# Editing an antibody Fv against a DUF779 domain-containing protein

The target is a DUF779 domain-containing protein from *Curtobacterium*.

Target sequence: MKSIEALRMPRPGERAIVDALADVAQGESTNALRQQAATMLVAANCGCGCGSFNVSLTEPVPAAAAEEVPTLVSSEPAIEVLPVFSPSGRLASVEVTYFLDEARGVPAPGSLMLGPSG

Starting Fv, numbered sequentially along each chain: VH: EVQLVESGGGLVQPGGSLRLSCAASGFTFSSYSMNWVRQAPGKGLEWVSYISSDGSTIYYADSVKGRFTISRDNAKNSLYLQMNSLRAEDTAVYYCARSAHIPPNKQTQGSLVYWGQGTLVTVSS VL: DIVMTQSPLSLPVTPGEPASISCRSSQSPVNYYDSRRFDWYLQKPGQSPQLLIYLVSNRLSGVPDRFSGSGSGTDFTLKISRVEAEDVGVYYCMQYIDGATFGQGTRLEIK

Backbone model:
């Protein structure tokens, strides 16, 4: 993922995918991730078309626990959306992986379901 | 439909050289990182080498480092493995494999989603 | 280097019965991202390997729902709820946190 020089507001699709992750989060991480989503800026995005992006959180926000936030997946196309958190529980990036098909950017949340838990 | 077809395998003496090719079709080759994986007869799988989509990042297993060179030609949709100083233990079926589409920020190694049919390399006197 | 240790190495199964294959990593992941970098592959007789389960527990499209993956930390499991004849082959786990490393393989056979 390549950095951009300036932070920007998230695009509607980027905001929507973080909101969807918060909707499936457990415990205190649901509320924490919603607050992070509301204040997040995008620090970098992928130039490869996959839709992955880096998050910058400059405001005080509650921590989320990575184990409380599952992935979102689709089987057709085969996609995984993975939230990546810093050790302090702040969302650092959203990684979008296309397994079989060519990348088509950030998937719509309505096309995704809860990933199987381990 | 994604296809990966390896070629260039054969019989070679220890100390010799061989160049493997993998022809890719059915996808935008330049958008995917690629791998070589080998399997000695009757044995398990061993990852050999990785090359990123633009060729800027390359990794090798310790067992082949310094002897093998991975490369790609995105204009020809082709992946290569130059194998020098071959040893008997390099005898294996060599597969090329396409990774999942990996975000450039991370994942130098990815799930190996599509595999070719393999090409046999035999290193014997 | 990370070593992946599979057990059992040979698994004879009566058709219709469940099967379970374990894989253990020699190294704990340092973060959540790395903890998910485990896959399962199947190599059917005479065929190239094929991806079955990615990121611990996700079935690839077209993989029957009788296959399931689970695990955390260093311990990972592939289960087949009811083995069918077409499931014969060698199953490999793979980690890709630091390079890529396959387990030794588990040969599933019909007895």
């Amino acid at each position: 993922m390549k950095s951009i020089e300036a932070l920007r507001m998230p695009r509607p699709g980027e905001r929507a995918i973080v909101d969807a992750l918060a909707d499936v989060a457990q415990g205190e991480s649901t509320n924490a991730l919603r607050q992070q989503a509301a204040t997040m800026l995008v620090a970098a995005n992928c130039g490869c078309g996959c839709g992955s992006f880096n998050v910058s959180l400059t405001e005080p926000v509650p921590a989320a626990a990575a184990e409380e936030v599952p992935t979102l997946v689709s089987s057709e196309p085969a996609i995984e959306v993975l939230p990546v958190f810093s050790p302090s529980g702040r969302l650092a990036s959203v990684e979008v992986t296309y397994f079989l098909d060519e990348a088509r950017g950030v998937p719509a949340p309505g096309s995704l379901m809860l990933g199987p838990s381990g | 439909e994604v296809q990966l077809v390896e070629s260039g395998g054969g019989l070679v003496q220890p100390g010799g050289s061989l160049r493997l090719s993998c022809a890719a079709s059915g996808f935008t080759f330049s958008s995917y990182s690629m791998n070589w994986v080998r399997q000695a007869p009757g044995k398990g799988l061993e990852w050999v080498s990785y090359i990123s989509s633009d060729g800027s990042t390359i990794y090798y297993a310790d067992s082949v480092k310094g002897r093998f060179t991975i490369s790609r030609d995105n204009a020809k949709n082709s992946l290569y493995l130059q194998m020098n100083s071959l040893r008997a233990e390099d005898t294996a079926v060599y597969y090329c494999a396409r990774s999942a589409h990996i975000p450039p920020n991370k994942q130098t190694q990815g799930s190996l989603v599509y595999w070719g049919q393999g090409t046999l390399v035999t290193v014997s006197s | 280097d990370i070593v992946m240790t599979q057990s059992p190495l040979s698994l004879p199964v009566t058709p219709g019965e469940p099967a379970s294959i374990s894989c253990r990593s020699s190294q704990s992941p340092v973060n959540y991202y790395d903890s998910r970098r485990f896959d399962w592959y199947l190599q059917k007789p005479g065929q190239s390997p094929q991806l079955l389960i990615y990121l611990v527990s996700n079935r690839l499209s077209g993989v029957p729902d009788r296959f399931s993956g689970s695990g955390s930390g260093t311990d990972f499991t592939l289960k087949i709820s009811r083995v069918e004849a077409e499931d014969v082959g060698v199953y490999y786990c793979m980690q890709y946190i630091d390079g890529a490393t396959f387990g030794q393989g588990t040969r599933l056979e019909i007895k």

The structures and binding effects described here are computed predictions, not laboratory measurements.

## 1. What does light-chain L55V do?

Predicted affinity stays about the same, so the starting design remains the parent. Leu55, in CDR-L2, rests against target Glu80 and Phe99. Valine is shorter but still hydrophobic, which may make it an adequate substitute. The variant cannot be placed reliably on the target, however, so its contacts are unknown.

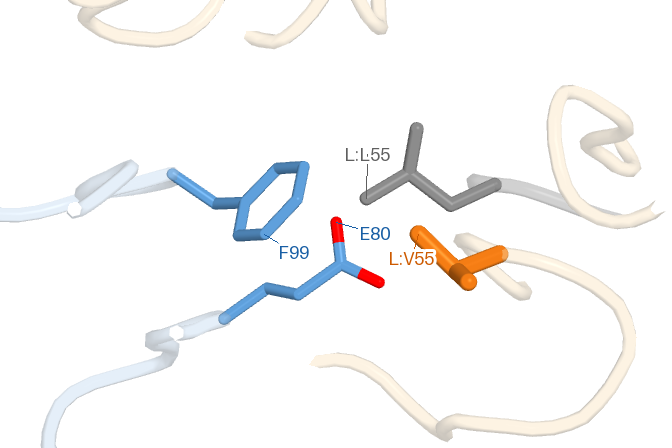
Light-chain L55V near target Glu80 and Phe99, with the old side chain gray, the new one orange and target residues blue. Only one of the repeated predictions is pictured each time, with dashes for its possible hydrogen bonds; the description keeps to bonds found in a majority of the models.

## 2. How does heavy-chain P103W/P104D/N105Y fare?

It is predicted to bind more weakly and is set aside. In the parent's CDR-H3, Pro103 touches target Cys50, Ser52 and Glu95, Pro104 meets target Cys46 and Cys48, and Asn105 hydrogen-bonds to target Asn54. Removing both prolines while adding bulk and charge may disturb the loop's shape. The modelled pose is uncertain, and no single edit can be blamed.

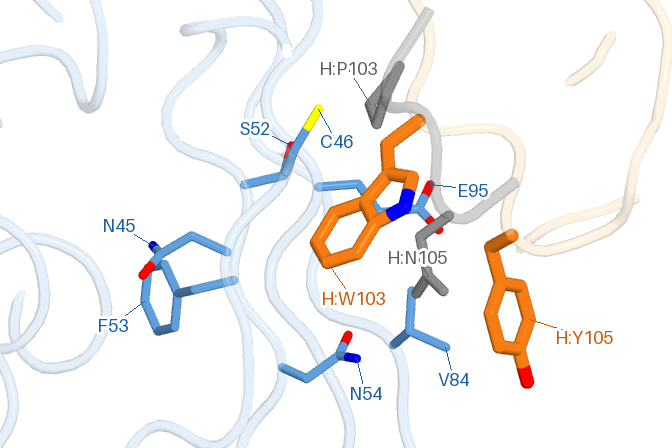
Heavy-chain P103W/N105Y with target Cys46, Ser52, Asn54 and Glu95.

## 3. What follows from light-chain Y54I?

Computed binding goes up, and this variant becomes the parent. Tyrosine and isoleucine at this framework position both contact target Phe99. Elsewhere, heavy-chain Pro103 gains contact with target Thr97, and heavy-chain Asn105 with target Glu95. The smaller hydrophobic side chain may let the two proteins settle together more closely.

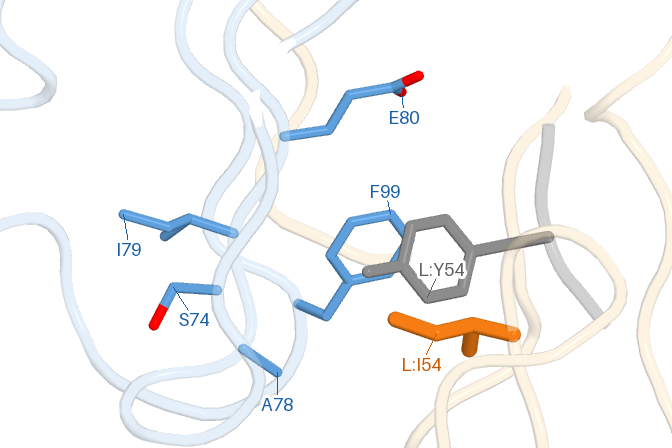
Light-chain Y54I with target Ala78, Ile79, Glu80 and Phe99.

## 4. What happens with heavy-chain P103A and light-chain S61A?

The pair comes out behind in the prediction and is dropped. Heavy-chain Pro103 lies against target Glu95, Val96 and Thr97, whereas alanine only grazes Glu95. In CDR-L2, Ala61 still touches target Glu76 but lacks the hydroxyl that let serine hydrogen-bond to it. Either loss could matter, and new hydrogen bonds from light-chain Asn58 to target Ser74 and Ser75 apparently do not compensate.

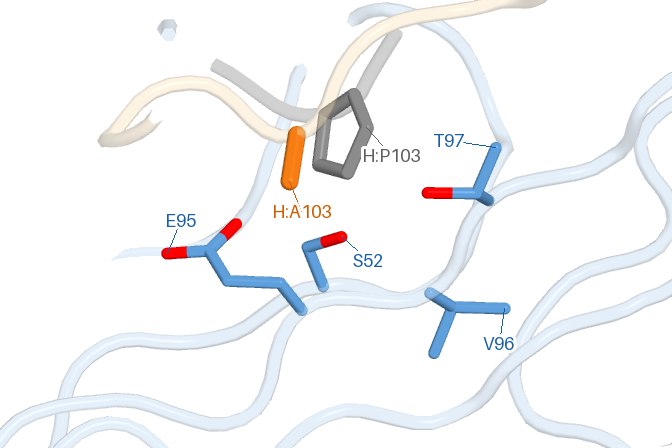
Heavy-chain P103A with target Ser52, Glu95, Val96 and Thr97.

## 5. How does heavy-chain P103N compare?

Predicted affinity is essentially unchanged, and the parent stays. Asparagine trades proline's packing for contact with target Ser52 and a hydrogen bond to target Glu95. Nearby, heavy-chain His101, Pro104 and Lys106 gain contacts, while heavy-chain Asn105 loses its hydrogen bonds to target Asn54 and Glu95. The gains and losses seem to cancel.

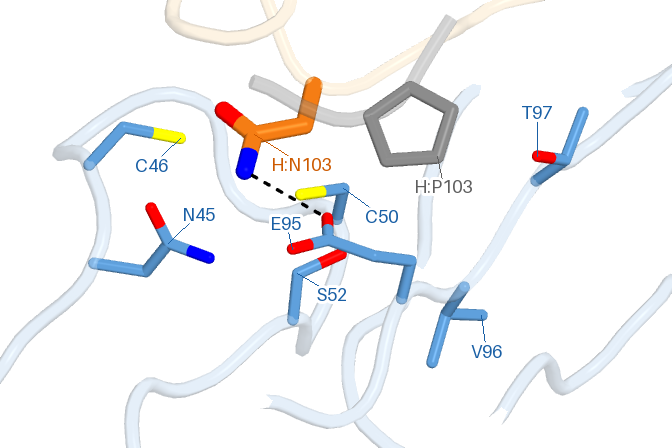
Heavy-chain P103N with target Cys50, Ser52, Glu95 and Thr97.

## 6. What comes of heavy-chain P104L/Y114F with light-chain L55D?

Computed binding goes down sharply, and none of the edits is kept. In the parent, heavy-chain Pro104 contacts target Asn45 and Cys46, heavy-chain Tyr114 brushes target Leu100, and light-chain Leu55 sits against target Glu80 and Phe99. Aspartate could be repelled by that glutamate, and losing proline could loosen CDR-H3. Both ideas are tentative, since the edits come together and yield no dependable pose.

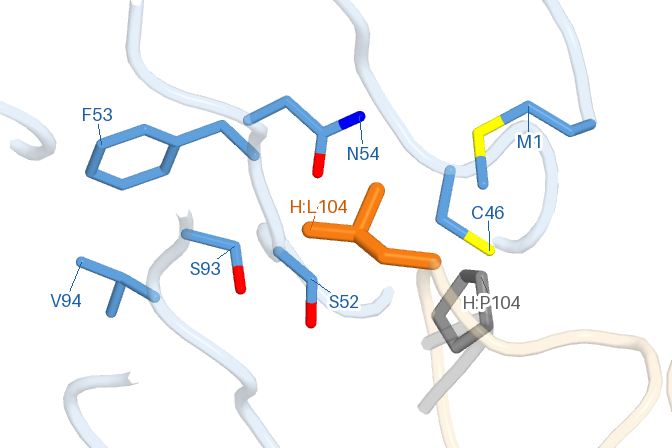
Heavy-chain P104L with target Cys46, Ser52, Phe53 and Asn54.

## 7. What do heavy-chain P103N and light-chain S35W do together?

This variant is predicted to bind more tightly, and both edits carry forward. Ser35 in CDR-L1 has no consistent target contact, but tryptophan's broad ring reaches target Pro116, Ser117 and Gly118. Heavy-chain Asn103 again touches target Ser52 and hydrogen-bonds to target Glu95. Because P103N alone is neutral on the same parent, the gain probably comes from the tryptophan, alone or in concert with it.

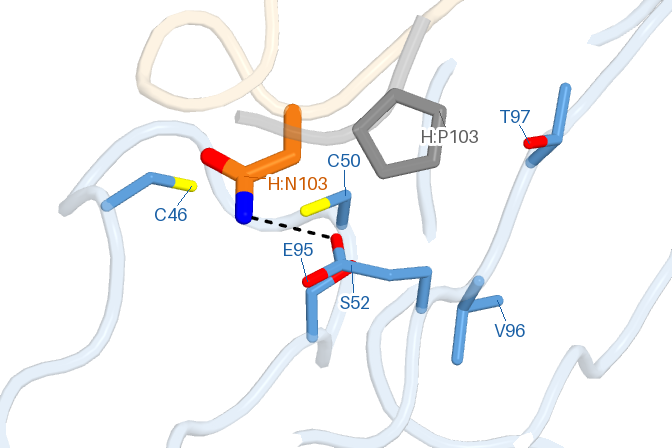
Heavy-chain P103N with target Ser52, Glu95, Val96 and Thr97.

## 8. What is the effect of light-chain R36Q?

The result is a much poorer predicted binder, so the parent is unchanged. Arg36, in CDR-L1, lies against target Thr71 and Pro116 and forms a salt bridge with target Glu80. Neutral glutamine cannot supply that charge pairing, which may be important in this parent. Where the glutamine ends up is unclear, because the variant's placement is unreliable.

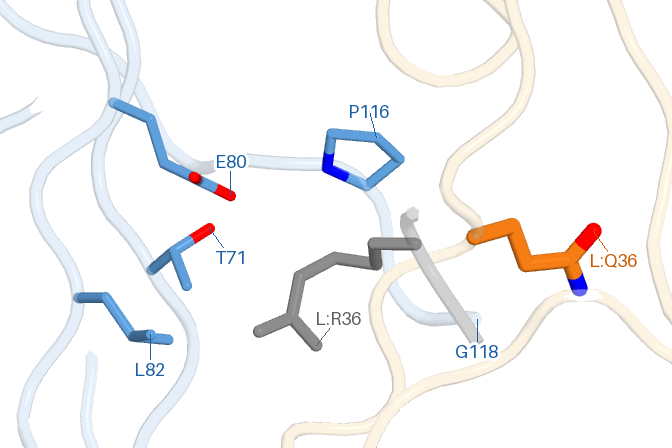
Light-chain R36Q with target Thr71, Glu80 and Pro116.

## 9. Does heavy-chain K106S make a difference?

Predicted affinity falls, and lysine is retained. From CDR-H3, Lys106 forms a salt bridge with target Glu95 and a hydrogen bond with target Ser93. Serine, short and uncharged, makes no lasting contact, which likely explains the decline. Some more distant interactions also disappear, including the hydrogen bond from light-chain Arg59 to target Ser75.

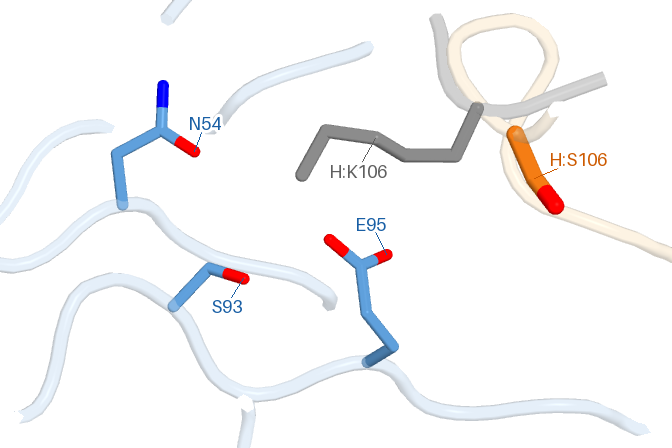
Heavy-chain K106S with target Asn54, Ser93 and Glu95.

## 10. Where does light-chain I54H/Y96H land?

It comes out far behind in the prediction and is discarded. Light-chain His54 still contacts target Phe99, while His96 in CDR-L3 loses tyrosine's faint touch on the same ring. Light-chain Asn58 and Arg59 also lose their hydrogen bonds to target Ser75. Polar histidine may suit the phenylalanine's surroundings less well than isoleucine does, but the two edits cannot be judged separately.

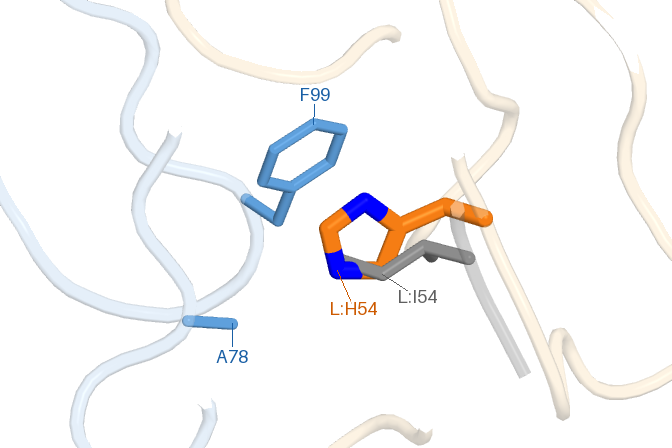
Light-chain I54H with target Ala78 and Phe99.

## 11. What does heavy-chain A100P change?

It gives a better predicted binder, which becomes the parent. Ala100 in CDR-H3 touches target Phe99, and proline keeps that contact while also reaching target Thr97. The ring adds nonpolar surface and may steady the loop. This appears to outweigh two losses: heavy-chain Arg98's hydrogen bond to the target Phe99 backbone, and heavy-chain His101's packing against target Tyr98.

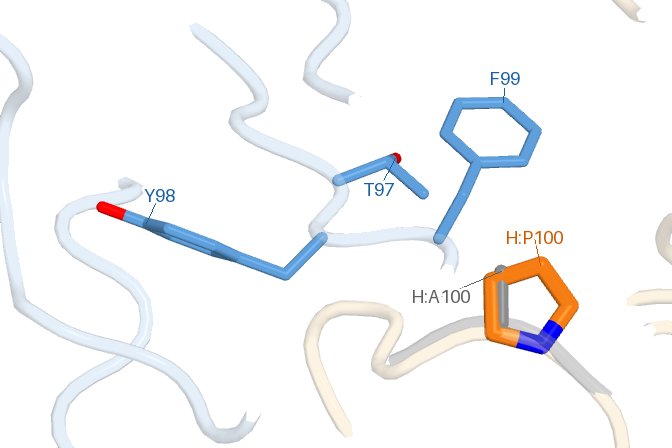
Heavy-chain A100P with target Thr97, Tyr98 and Phe99.

## 12. How does the design respond to heavy-chain R98E?

Predicted affinity falls steeply, so arginine stays. At the base of CDR-H3, Arg98 hydrogen-bonds to the backbone of target Leu100. Glutamate cannot donate that bond and finds no stable partner on the target. Heavy-chain Thr28 and Tyr32 also lose hydrogen bonds to target Glu102, and heavy-chain His101 loses its backbone pairing with target Tyr98. The charge reversal seems to unsettle this whole stretch.

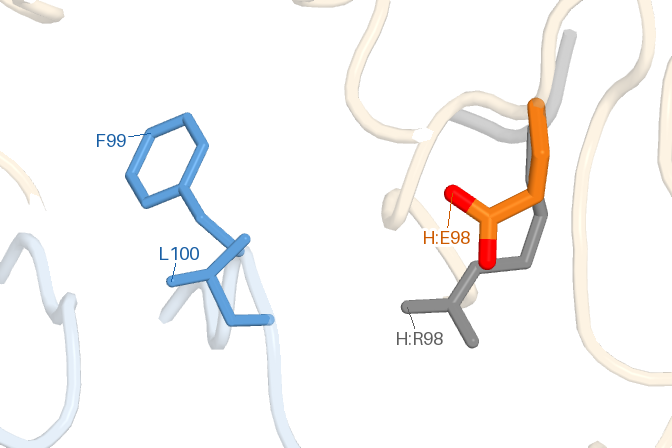
Heavy-chain R98E with target Phe99 and Leu100.

## 13. What about light-chain R37V?

The variant is predicted to bind far more weakly and is not kept. Arg37 in CDR-L1 forms a salt bridge with target Glu80, whereas valine makes no persistent contact. The loop's other contacts shift too: light-chain Tyr32 leaves target Ala66 and Glu67, and light-chain Tyr33 loses its hydrogen bond to the target Ala66 backbone. New packing against target Leu82 and Val84 does not offset this, suggesting that the salt bridge helps position the loop.

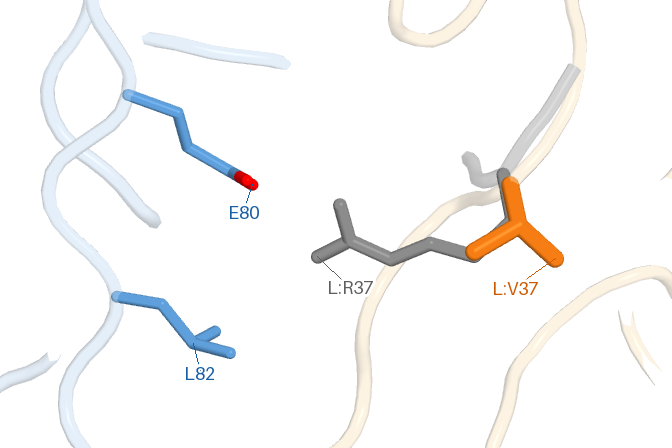
Light-chain R37V with target Glu80 and Leu82.

## 14. How do heavy-chain Y32K/N105D and light-chain R36Q combine?

Computed binding goes up, and all three edits are kept. In CDR-H1, Lys32 replaces tyrosine's hydrogen bond and packing at target Glu102 with a salt bridge. Heavy-chain Asp105 only skims target Cys46, where asparagine touched target Met1. Light-chain Gln36 stays against target Pro116 and adds a hydrogen bond to its backbone, while heavy-chain Arg98 regains its bond to target Phe99.

R36Q alone is very costly in variant 8, but in the present parent light-chain Arg36 no longer shows a salt bridge to target Glu80, so there may be less to lose. The new lysine salt bridge is a plausible source of the gain, though no variant isolates it.

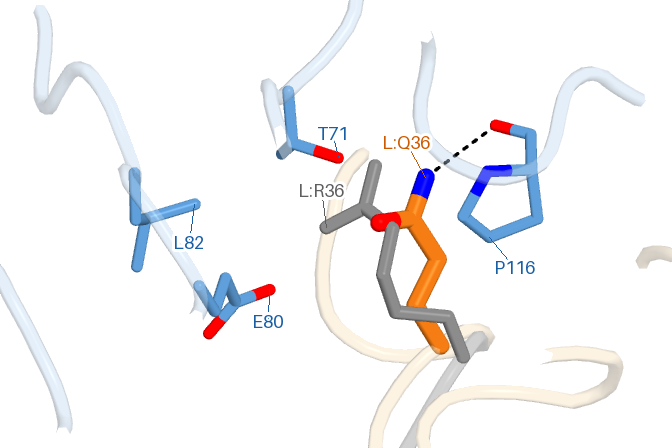
Light-chain R36Q with target Thr71, Glu80, Leu82 and Pro116.

## The final design and what the target wants

Variant 14 is the best overall and is predicted to bind far more tightly than the start. It carries heavy-chain Y32K/A100P/P103N/N105D and light-chain S35W/R36Q/Y54I.

Final Fv: VH: EVQLVESGGGLVQPGGSLRLSCAASGFTFSSKSMNWVRQAPGKGLEWVSYISSDGSTIYYADSVKGRFTISRDNAKNSLYLQMNSLRAEDTAVYYCARSPHINPDKQTQGSLVYWGQGTLVTVSS VL: DIVMTQSPLSLPVTPGEPASISCRSSQSPVNYYDWQRFDWYLQKPGQSPQLLIILVSNRLSGVPDRFSGSGSGTDFTLKISRVEAEDVGVYYCMQYIDGATFGQGTRLEIK

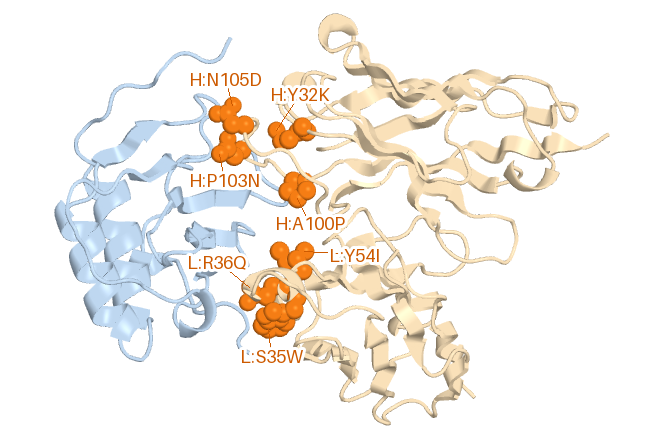
The final complex, with the target pale blue, the binder pale orange and side chains that differ from the start as orange spheres.

Around target Phe99 and Leu100, the predictions favor compact hydrophobic side chains: heavy-chain Pro100 and light-chain Ile54, alongside light-chain Leu55. Heavy-chain Arg98 and His101 hydrogen-bond to the target backbone there. Target Pro116 to Gly118 offers further surface for a large aromatic residue at light-chain position 35.

They also favor positive charges facing the target's glutamates: light-chain Arg37 at Glu80, heavy-chain Lys106 at Glu95 and, less certainly, heavy-chain Lys32 at Glu102. Heavy-chain position 103 accepts proline or asparagine, while glutamine at light-chain position 36 depends on context.

The predictions argue against removing the positive charge at heavy-chain positions 98 and 106 or light-chain position 37. On the weaker evidence of combined edits, they also discourage replacing heavy-chain Pro104 or putting polar side chains at light-chain positions 54 and 55.